The target is small ribosomal subunit protein bS20 from Chlamydiota.

Target sequence: MANEKKDKQVVKRPSAEKRNIQSKKRNLCNRALKARVGSASRSLKEALSQKDASSIQEKLNEVYSLMDKGVKKGVFKINKASRLKARLSTAAKKASV

Starting minibinder sequence: PSKKERIEERIIAFVDRLFERRDRGEIAADDTVDREFDAFAREIEALIDGKEDEPLSAQERAILYLMLEVADMIVFLLAAEAALQ

Predicted complex (target, then binder):
């Protein structure tokens, strides 16, 4: 049992400890984004109730920025974001007629 | 209420019911709410563009389409929120 100080070589493989730490970090990041997404949805609901086009447009612009950040972080599916943008472009054309 | 006001009330009611479901934890992370909105939106667009009754002015249609756009974004955000659990 003597000279055990140097027998433990560093083992550099993933462990349950590393997975647990990464899972906790990912969970904290998702919870922060979830809170921001929830707040944004409530702000849009409030703007909708006001029925004011400029108020609504301001809140939409803020939420578009959040949407782009979510896509960049890989949390939002890019297909859903692209489909939503395509619908908005079509709605703008209909409104101008 | 006017045609515009009736349509506005339907859009707001759809959103209010979504938030009631969200508060009960009943928003699925899948495409269920997206499909519900697609059906709702088709009905609302038919009313906005309909010519059988009082036609809406261009300005009235613009605000109603913008409100529908807000409802679409809310659907996206609530589904995304559910998926972030």
């Amino acid at each position: 049992m003597a000279n055990e100080k140097k027998d433990k070589q560093v083992v550099k493989r993933p462990s349950a400890e590393k997975r647990n730490i990464q899972s906790k970090k990912r969970n904290l990041c998702n919870r922060a984004l979830k809170a921001r997404v929830g707040s944004a949805s409530r702000s849009l609901k409030e703007a909708l109730s006001q029925k004011d086009a400029s108020s609504i447009q301001e809140k939409l612009n803020e939420v578009y920025s959040l949407m782009d950040k979510g896509v960049k972080k890989g949390v939002f599916k890019i297909n859903k974001a692209s489909r939503l943008k395509a619908r908005l472009s079509t709605a703008a054309k209909k409104a101008s007629v | 209420p006017s045609k515009k006001e009736r349509i506005e009330e339907r859009i707001i009611a759809f959103v209010d019911r979504l938030f009631e479901r969200r508060d009960r934890g009943e928003i699925a992370a899948d495409d269920t709410v997206d499909r519900e909105f697609d059906a709702f939106a088709r009905e609302i667009e038919a009313l906005i563009d309909g010519k059988e009754d009082e036609p809406l002015s261009a300005q009235e249609r613009a605000i109603l389409y913008l409100m529908l756009e807000v409802a679409d974004m809310i659907v996206f955000l609530l589904a995304a929120e559910a998926a972030l659990q």

All structures and effects on binding described here are computed by a prediction model, and none has been measured in a laboratory.

The first design combines E8->D, F19->L and L77->K. In the starting binder, E8 forms a salt bridge with target K51, F19 lies against target S41, R42 and K45, and L77 sits among target V37, A40, S41 and V63. This design is predicted to bind far worse than the start. The model cannot place it reliably on the target. A charge at the largely nonpolar site of L77 is a plausible cause, although the three effects are not separated here.

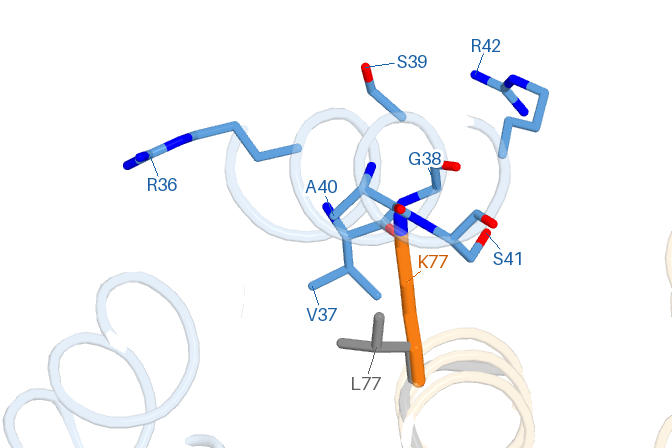
L77->K laid onto the starting pose near target V37, A40 and S41, with the old side chain gray, the new one orange and target residues blue. Only one of the repeated predictions is pictured each time, with dashes for its possible hydrogen bonds; the text follows the consensus of the predictions, so the two can differ.

The second design applies L77->K alone to the start, replacing the leucine that touches target V37, A40, S41 and V63. By the model, it is far less likely to bind. Again no dependable binding mode emerges, so this mutation is sufficient for the loss, probably because lysine must shed water without finding an acidic partner.

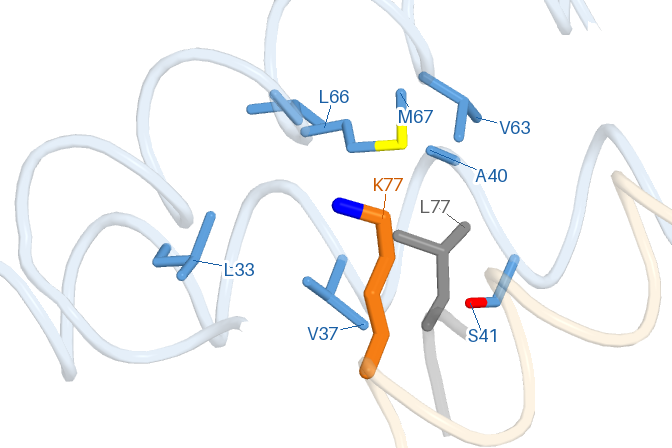
L77->K among target V37, A40, S41 and V63.

The mutations E69->L, M73->A and L77->V all fall in binder helix 3. E69 touches target L60 and L88 and hydrogen bonds to Y64, M73 reaches target L44, L60, V63, Y64, M67 and L84, and L77 fills the site around target V37. The result is a far poorer predicted binder than the start. L69 finds target A91 and R87, but A73 retains only target L44, and V77 loses target A40. The shortened side chains probably leave the hydrophobic center underfilled.

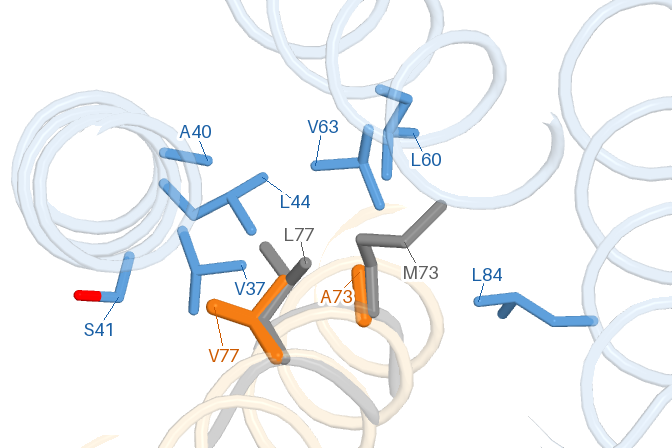
M73->A and L77->V with target V37, A40, L44, L60 and V63.

A62->L enlarges a helix 3 alanine that rests against target A95. Predicted binding is about the same as for the start. The leucine also reaches target A53, but other contacts lapse, including that of binder L66 with target I56, which may offset any gain.

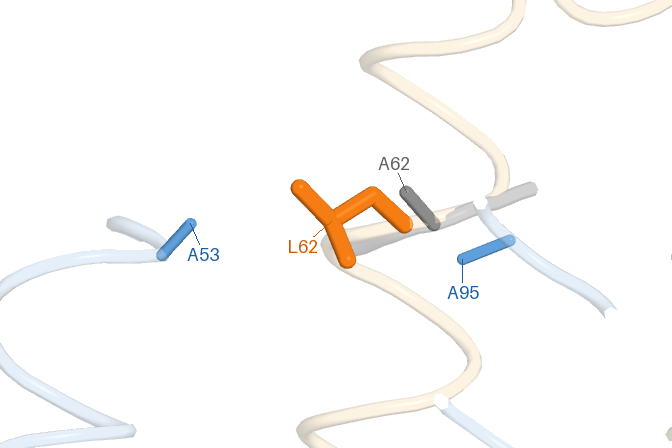
A62->L beside target A53 and A95.

A62->M puts a more flexible side chain at the same contact with target A95. The design is about as likely to bind as the start, by the model, and the start remains the best design so far. Methionine touches only that same residue, suggesting that extra bulk offers little at this edge.

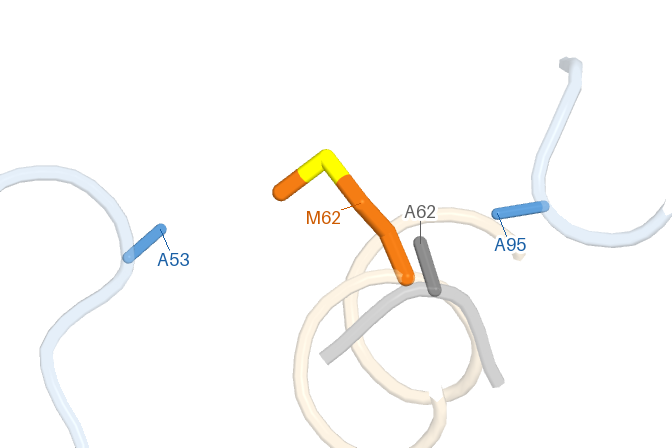
A62->M beside target A53 and A95.

Another design carries I12->D, R22->L and D72->F. Binder I12 touches target L48, R22 lies near the similarly charged target R42, and D72 contacts target L84 while pairing with target R87. It is predicted to bind far worse than the start. Its position on the target is too uncertain to assign contacts. An acid beside target L48 or a bulky ring at binder position 72 could be responsible.

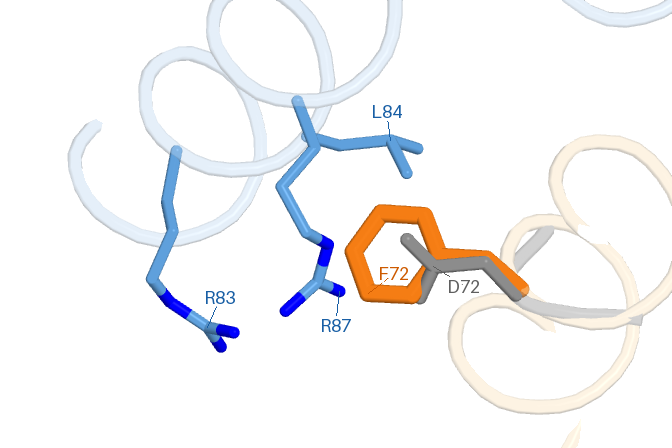
D72->F laid onto the earlier pose, with target R83, L84 and R87.

V70->A trims a helix 3 valine surrounded by target L44, L48, I56 and L60. This design is predicted to bind better than the start and becomes the best design so far. Alanine keeps only target L44, while binder I12 gains target S49 and K51. The contacts alone do not explain the improvement. Alanine favors a helix more than the beta-branched valine does, and it may let the two proteins settle together more easily.

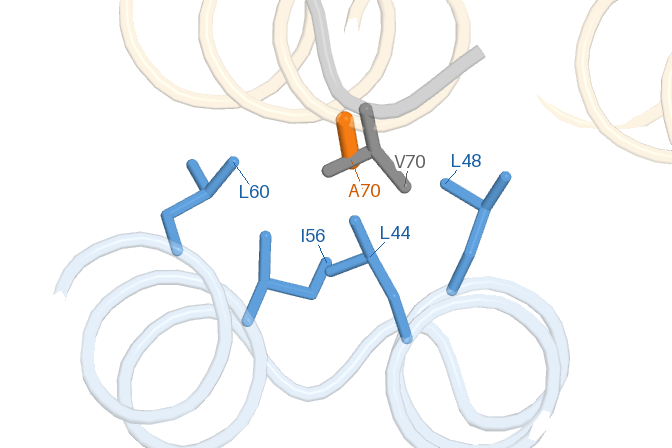
V70->A among target L44, L48, I56 and L60.

With A70 carried forward, the next design introduces A29->E, A70->D and D72->Q. Binder A29 is a loop residue with no persistent target contact, A70 touches target L44, and D72 meets target L84 and L88 and pairs with R87. The model makes it far less likely to bind than the best design so far. No reliable complex is obtained. Burying an aspartate against target L44 is the most plausible cause, though it is not tested alone.

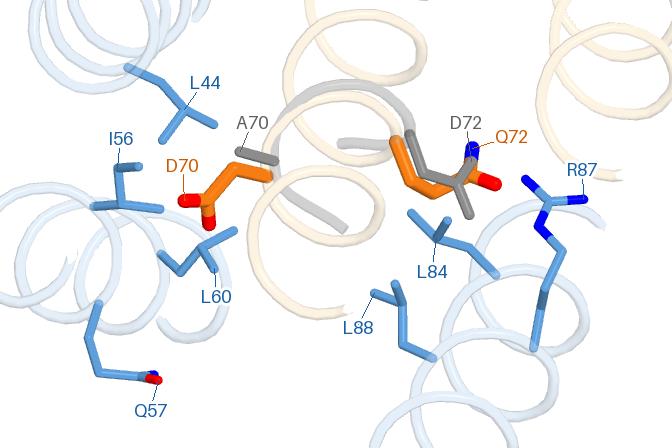
A70->D and D72->Q laid onto the earlier pose, with target L44, L60, L84, R87 and L88.

D72->L, A79->E and E81->R are made together on the V70->A design. D72 holds the salt bridge to target R87, A79 has no lasting partner, and E81 lies against target K34. The combination is a better predicted binder, and all three mutations are kept. L72 contacts target L84, K85 and L88, while target R87 gains a salt bridge with binder E45. E79 makes no steady contact and R81 puts a positive charge beside target K34, so the nonpolar packing of L72 is the likeliest contributor, without being isolated.

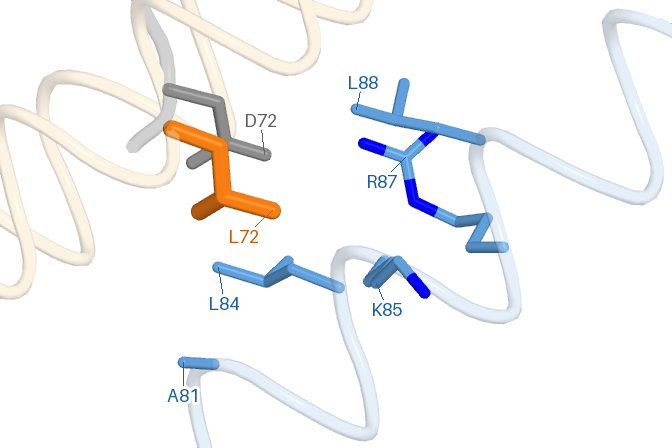
D72->L with target L84, K85, R87 and L88.

On that background come D38->E, E69->M and R81->E. D38 in binder helix 2 touches target L84 and pairs with R87, E69 meets target L60 and Y64, and R81 adjoins target K34. The design is predicted to bind better and becomes the best design so far. E38 bridges to target R83 and R87, M69 lies against target L60, L88, A91 and A92, and the restored E81 removes the like-charge pairing with target K34. Hydrophobic coverage and better charge matching may both contribute.

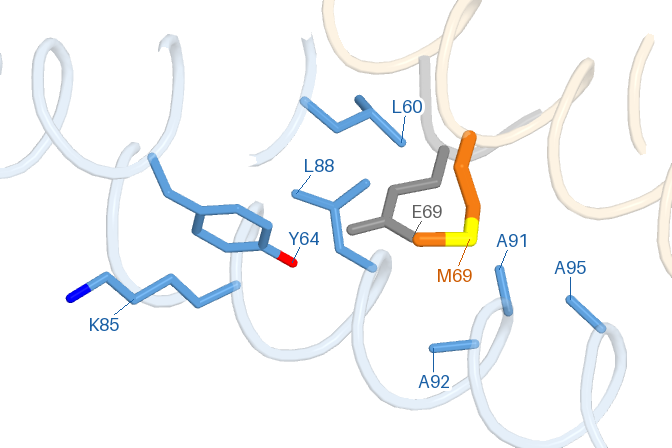
E69->M with target L60, Y64, L88, A91 and A92.

The following design contains E8->K, I63->Y and A70->M. Binder E8 pairs with target K51, I63 touches target A53, and A70 touches target L44. Predicted binding is level with the best design so far, and the mutations are not kept. K8 now faces a like charge, Y63 hydrogen bonds to the backbone of target K51, and M70 reaches target L44, A47, L48 and I56. Gains and losses may cancel, but position 70 apparently has room for a long, flexible side chain.

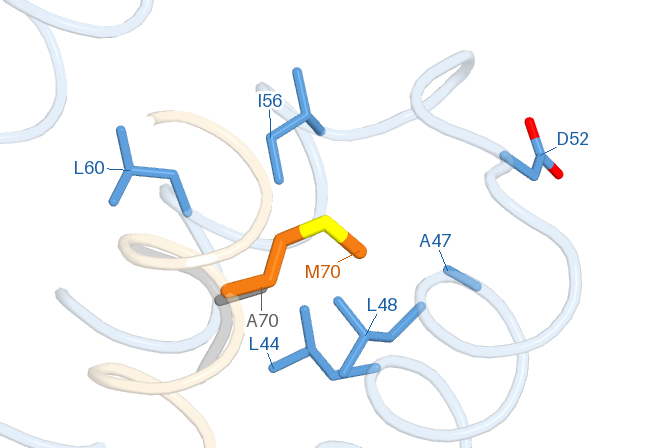
A70->M among target L44, A47, L48 and I56.

E38->Q, M67->W and I74->N alter the binder's salt bridges to target R83 and R87, its contact with target L48, and its contacts with target L44 and K45, respectively. By the model, the likelihood of binding is about unchanged, so the best design so far stands. Q38 touches target R87 without a salt bridge and N74 only grazes the surface, whereas W67 spreads over target L48, K51, A53 and I56. The larger ring may compensate for the other two changes.

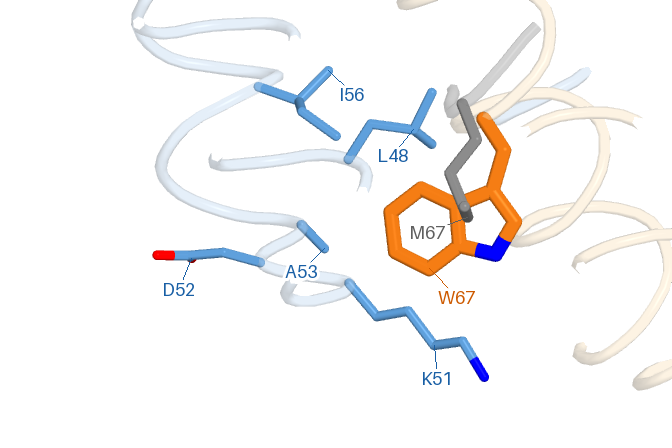
Binder M67->W with target L48, K51, A53 and I56.

L72->V, M73->W and F76->V reshape the middle of helix 3. Binder L72 touches target L84, R87 and L88, binder M73 touches target L44, L60 and V63, and binder F76 touches target M67, F76 and L84. This is a far poorer predicted binder than the best design so far. V72 keeps only target L88, and V76 scarcely reaches the target. W73 loses target L44 and extends toward target Y64, M67 and I78. The redistributed bulk probably spoils the fit, and two valines may also weaken the helix.

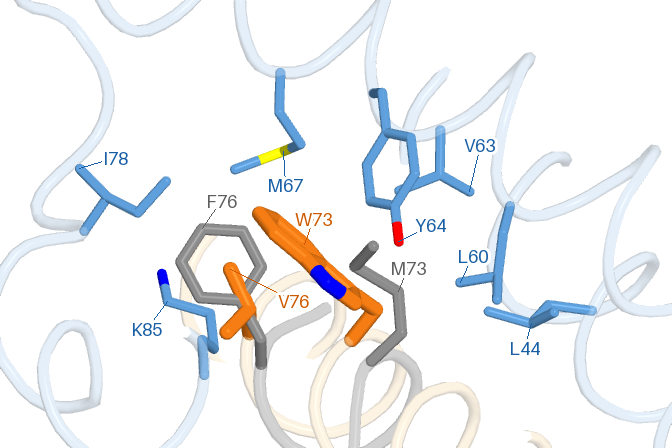
Binder M73->W and F76->V with target L44, L60, V63, Y64, M67 and I78.

V15->I, A70->V and L72->Q are tested together. V15 lies against target K45 and L48, A70 against target L44, and L72 against target L84, R87 and L88. The design is predicted to bind worse than the best design so far. I15 keeps only target L48, Q72 hydrogen bonds to target R87, and V70 regains its earlier contacts while binder I12 loses target S49 and K51. This reverses the pattern seen with V70->A and suggests that valine accounts for some of the decline.

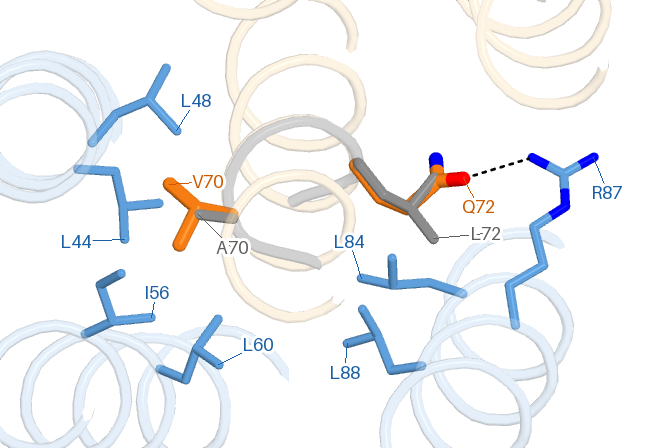
A70->V and L72->Q with target L44, L48, I56, L60, L84, R87 and L88.

In the design with E9->D, Y65->H and L78->P, the original E9 has no regular target partner, Y65 rests on target K94 and A95, and L78 only brushes target S41. By the model, it is far less likely to bind than the best design so far. D9 pairs with target K51, H65 keeps the tyrosine's partners, and P78 touches target F76, while binder F19 loses target S41 and R42. These shifts hardly explain so large a drop. Proline, which cannot donate a backbone hydrogen bond, probably distorts helix 3.

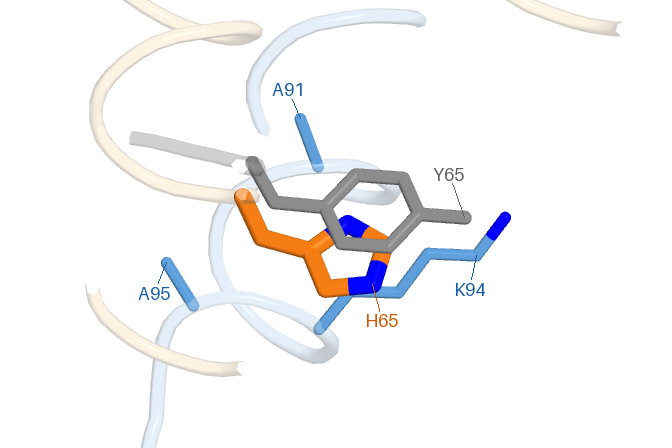
Y65->H near target A91, K94 and A95.

F19->E replaces the helix 1 ring that covers target S41, R42 and K45. The design is predicted to bind about as well as the best design so far and is not adopted. Glutamate touches only target K45, which suggests that aromatic packing on this polar, basic patch is dispensable.

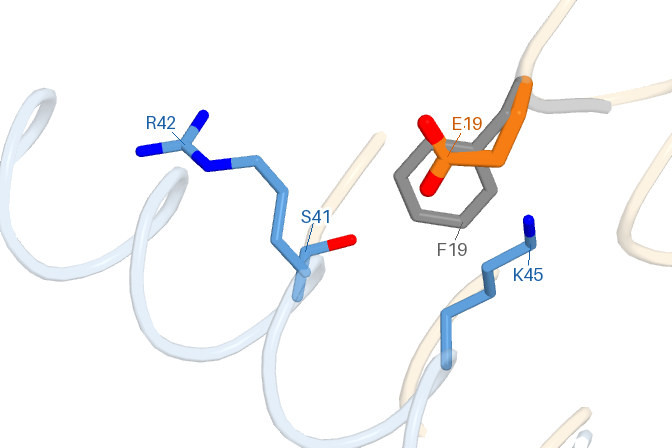
F19->E with target S41, R42 and K45.

L72->S removes the leucine lying against target L84, R87 and L88. It is neither a better nor a poorer predicted binder, and leucine is retained. Serine makes only marginal contact, but binder M73 gains target L84, and binder loop residues D30 and D31 engage target K80 and R83. These adjustments may compensate, so the earlier gain with D72->L need not reflect leucine packing itself.

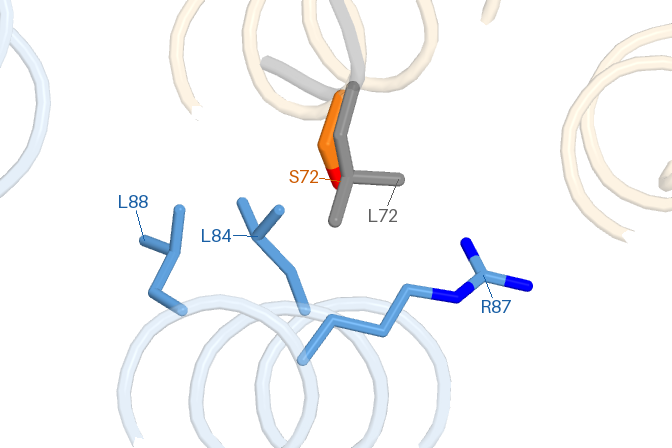
L72->S with target L84, R87 and L88.

The best design overall differs from the start by D38->E, E69->M, V70->A, D72->L and A79->E. It is predicted to bind far better than the start, with a confidently modelled interface.

Its sequence is: PSKKERIEERIIAFVDRLFERRDRGEIAADDTVDREFEAFAREIEALIDGKEDEPLSAQERAILYLMLMAALMIVFLLEAEAALQ

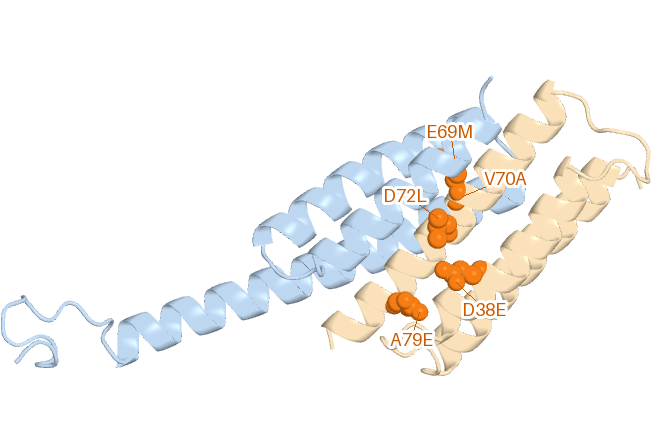
The whole final complex, with the target pale blue, the binder pale orange and the side chains that differ from the start as orange spheres.

The predictions favor a binder whose helix 3 lays an unbroken nonpolar face along the target's helices. At its center are binder M73 against target L44, L60 and V63, binder F76 against target M67, F76 and L84, and binder L77 against target V37, A40 and V63. These positions appear to need sizable, well-fitting hydrophobic side chains, although only position 77 is mutated alone. Alanine is favored over valine at binder position 70, and methionine at 69 belongs to an improved combination. Around this face, the best design offers acids to the target's basic residues, with binder D34 and E38 meeting target R83 and R87, E45 meeting target K94, and D31 and E79 meeting target K80.

Binder positions 19, 62 and 72 are more permissive, tolerating glutamate at 19, leucine or methionine at 62, and serine at 72. The predictions most clearly disfavor lysine at 77. On the less direct evidence of combined mutations, they also argue against aspartate at 70, alanine or tryptophan at 73, valine at 76 or 77, and proline within helix 3.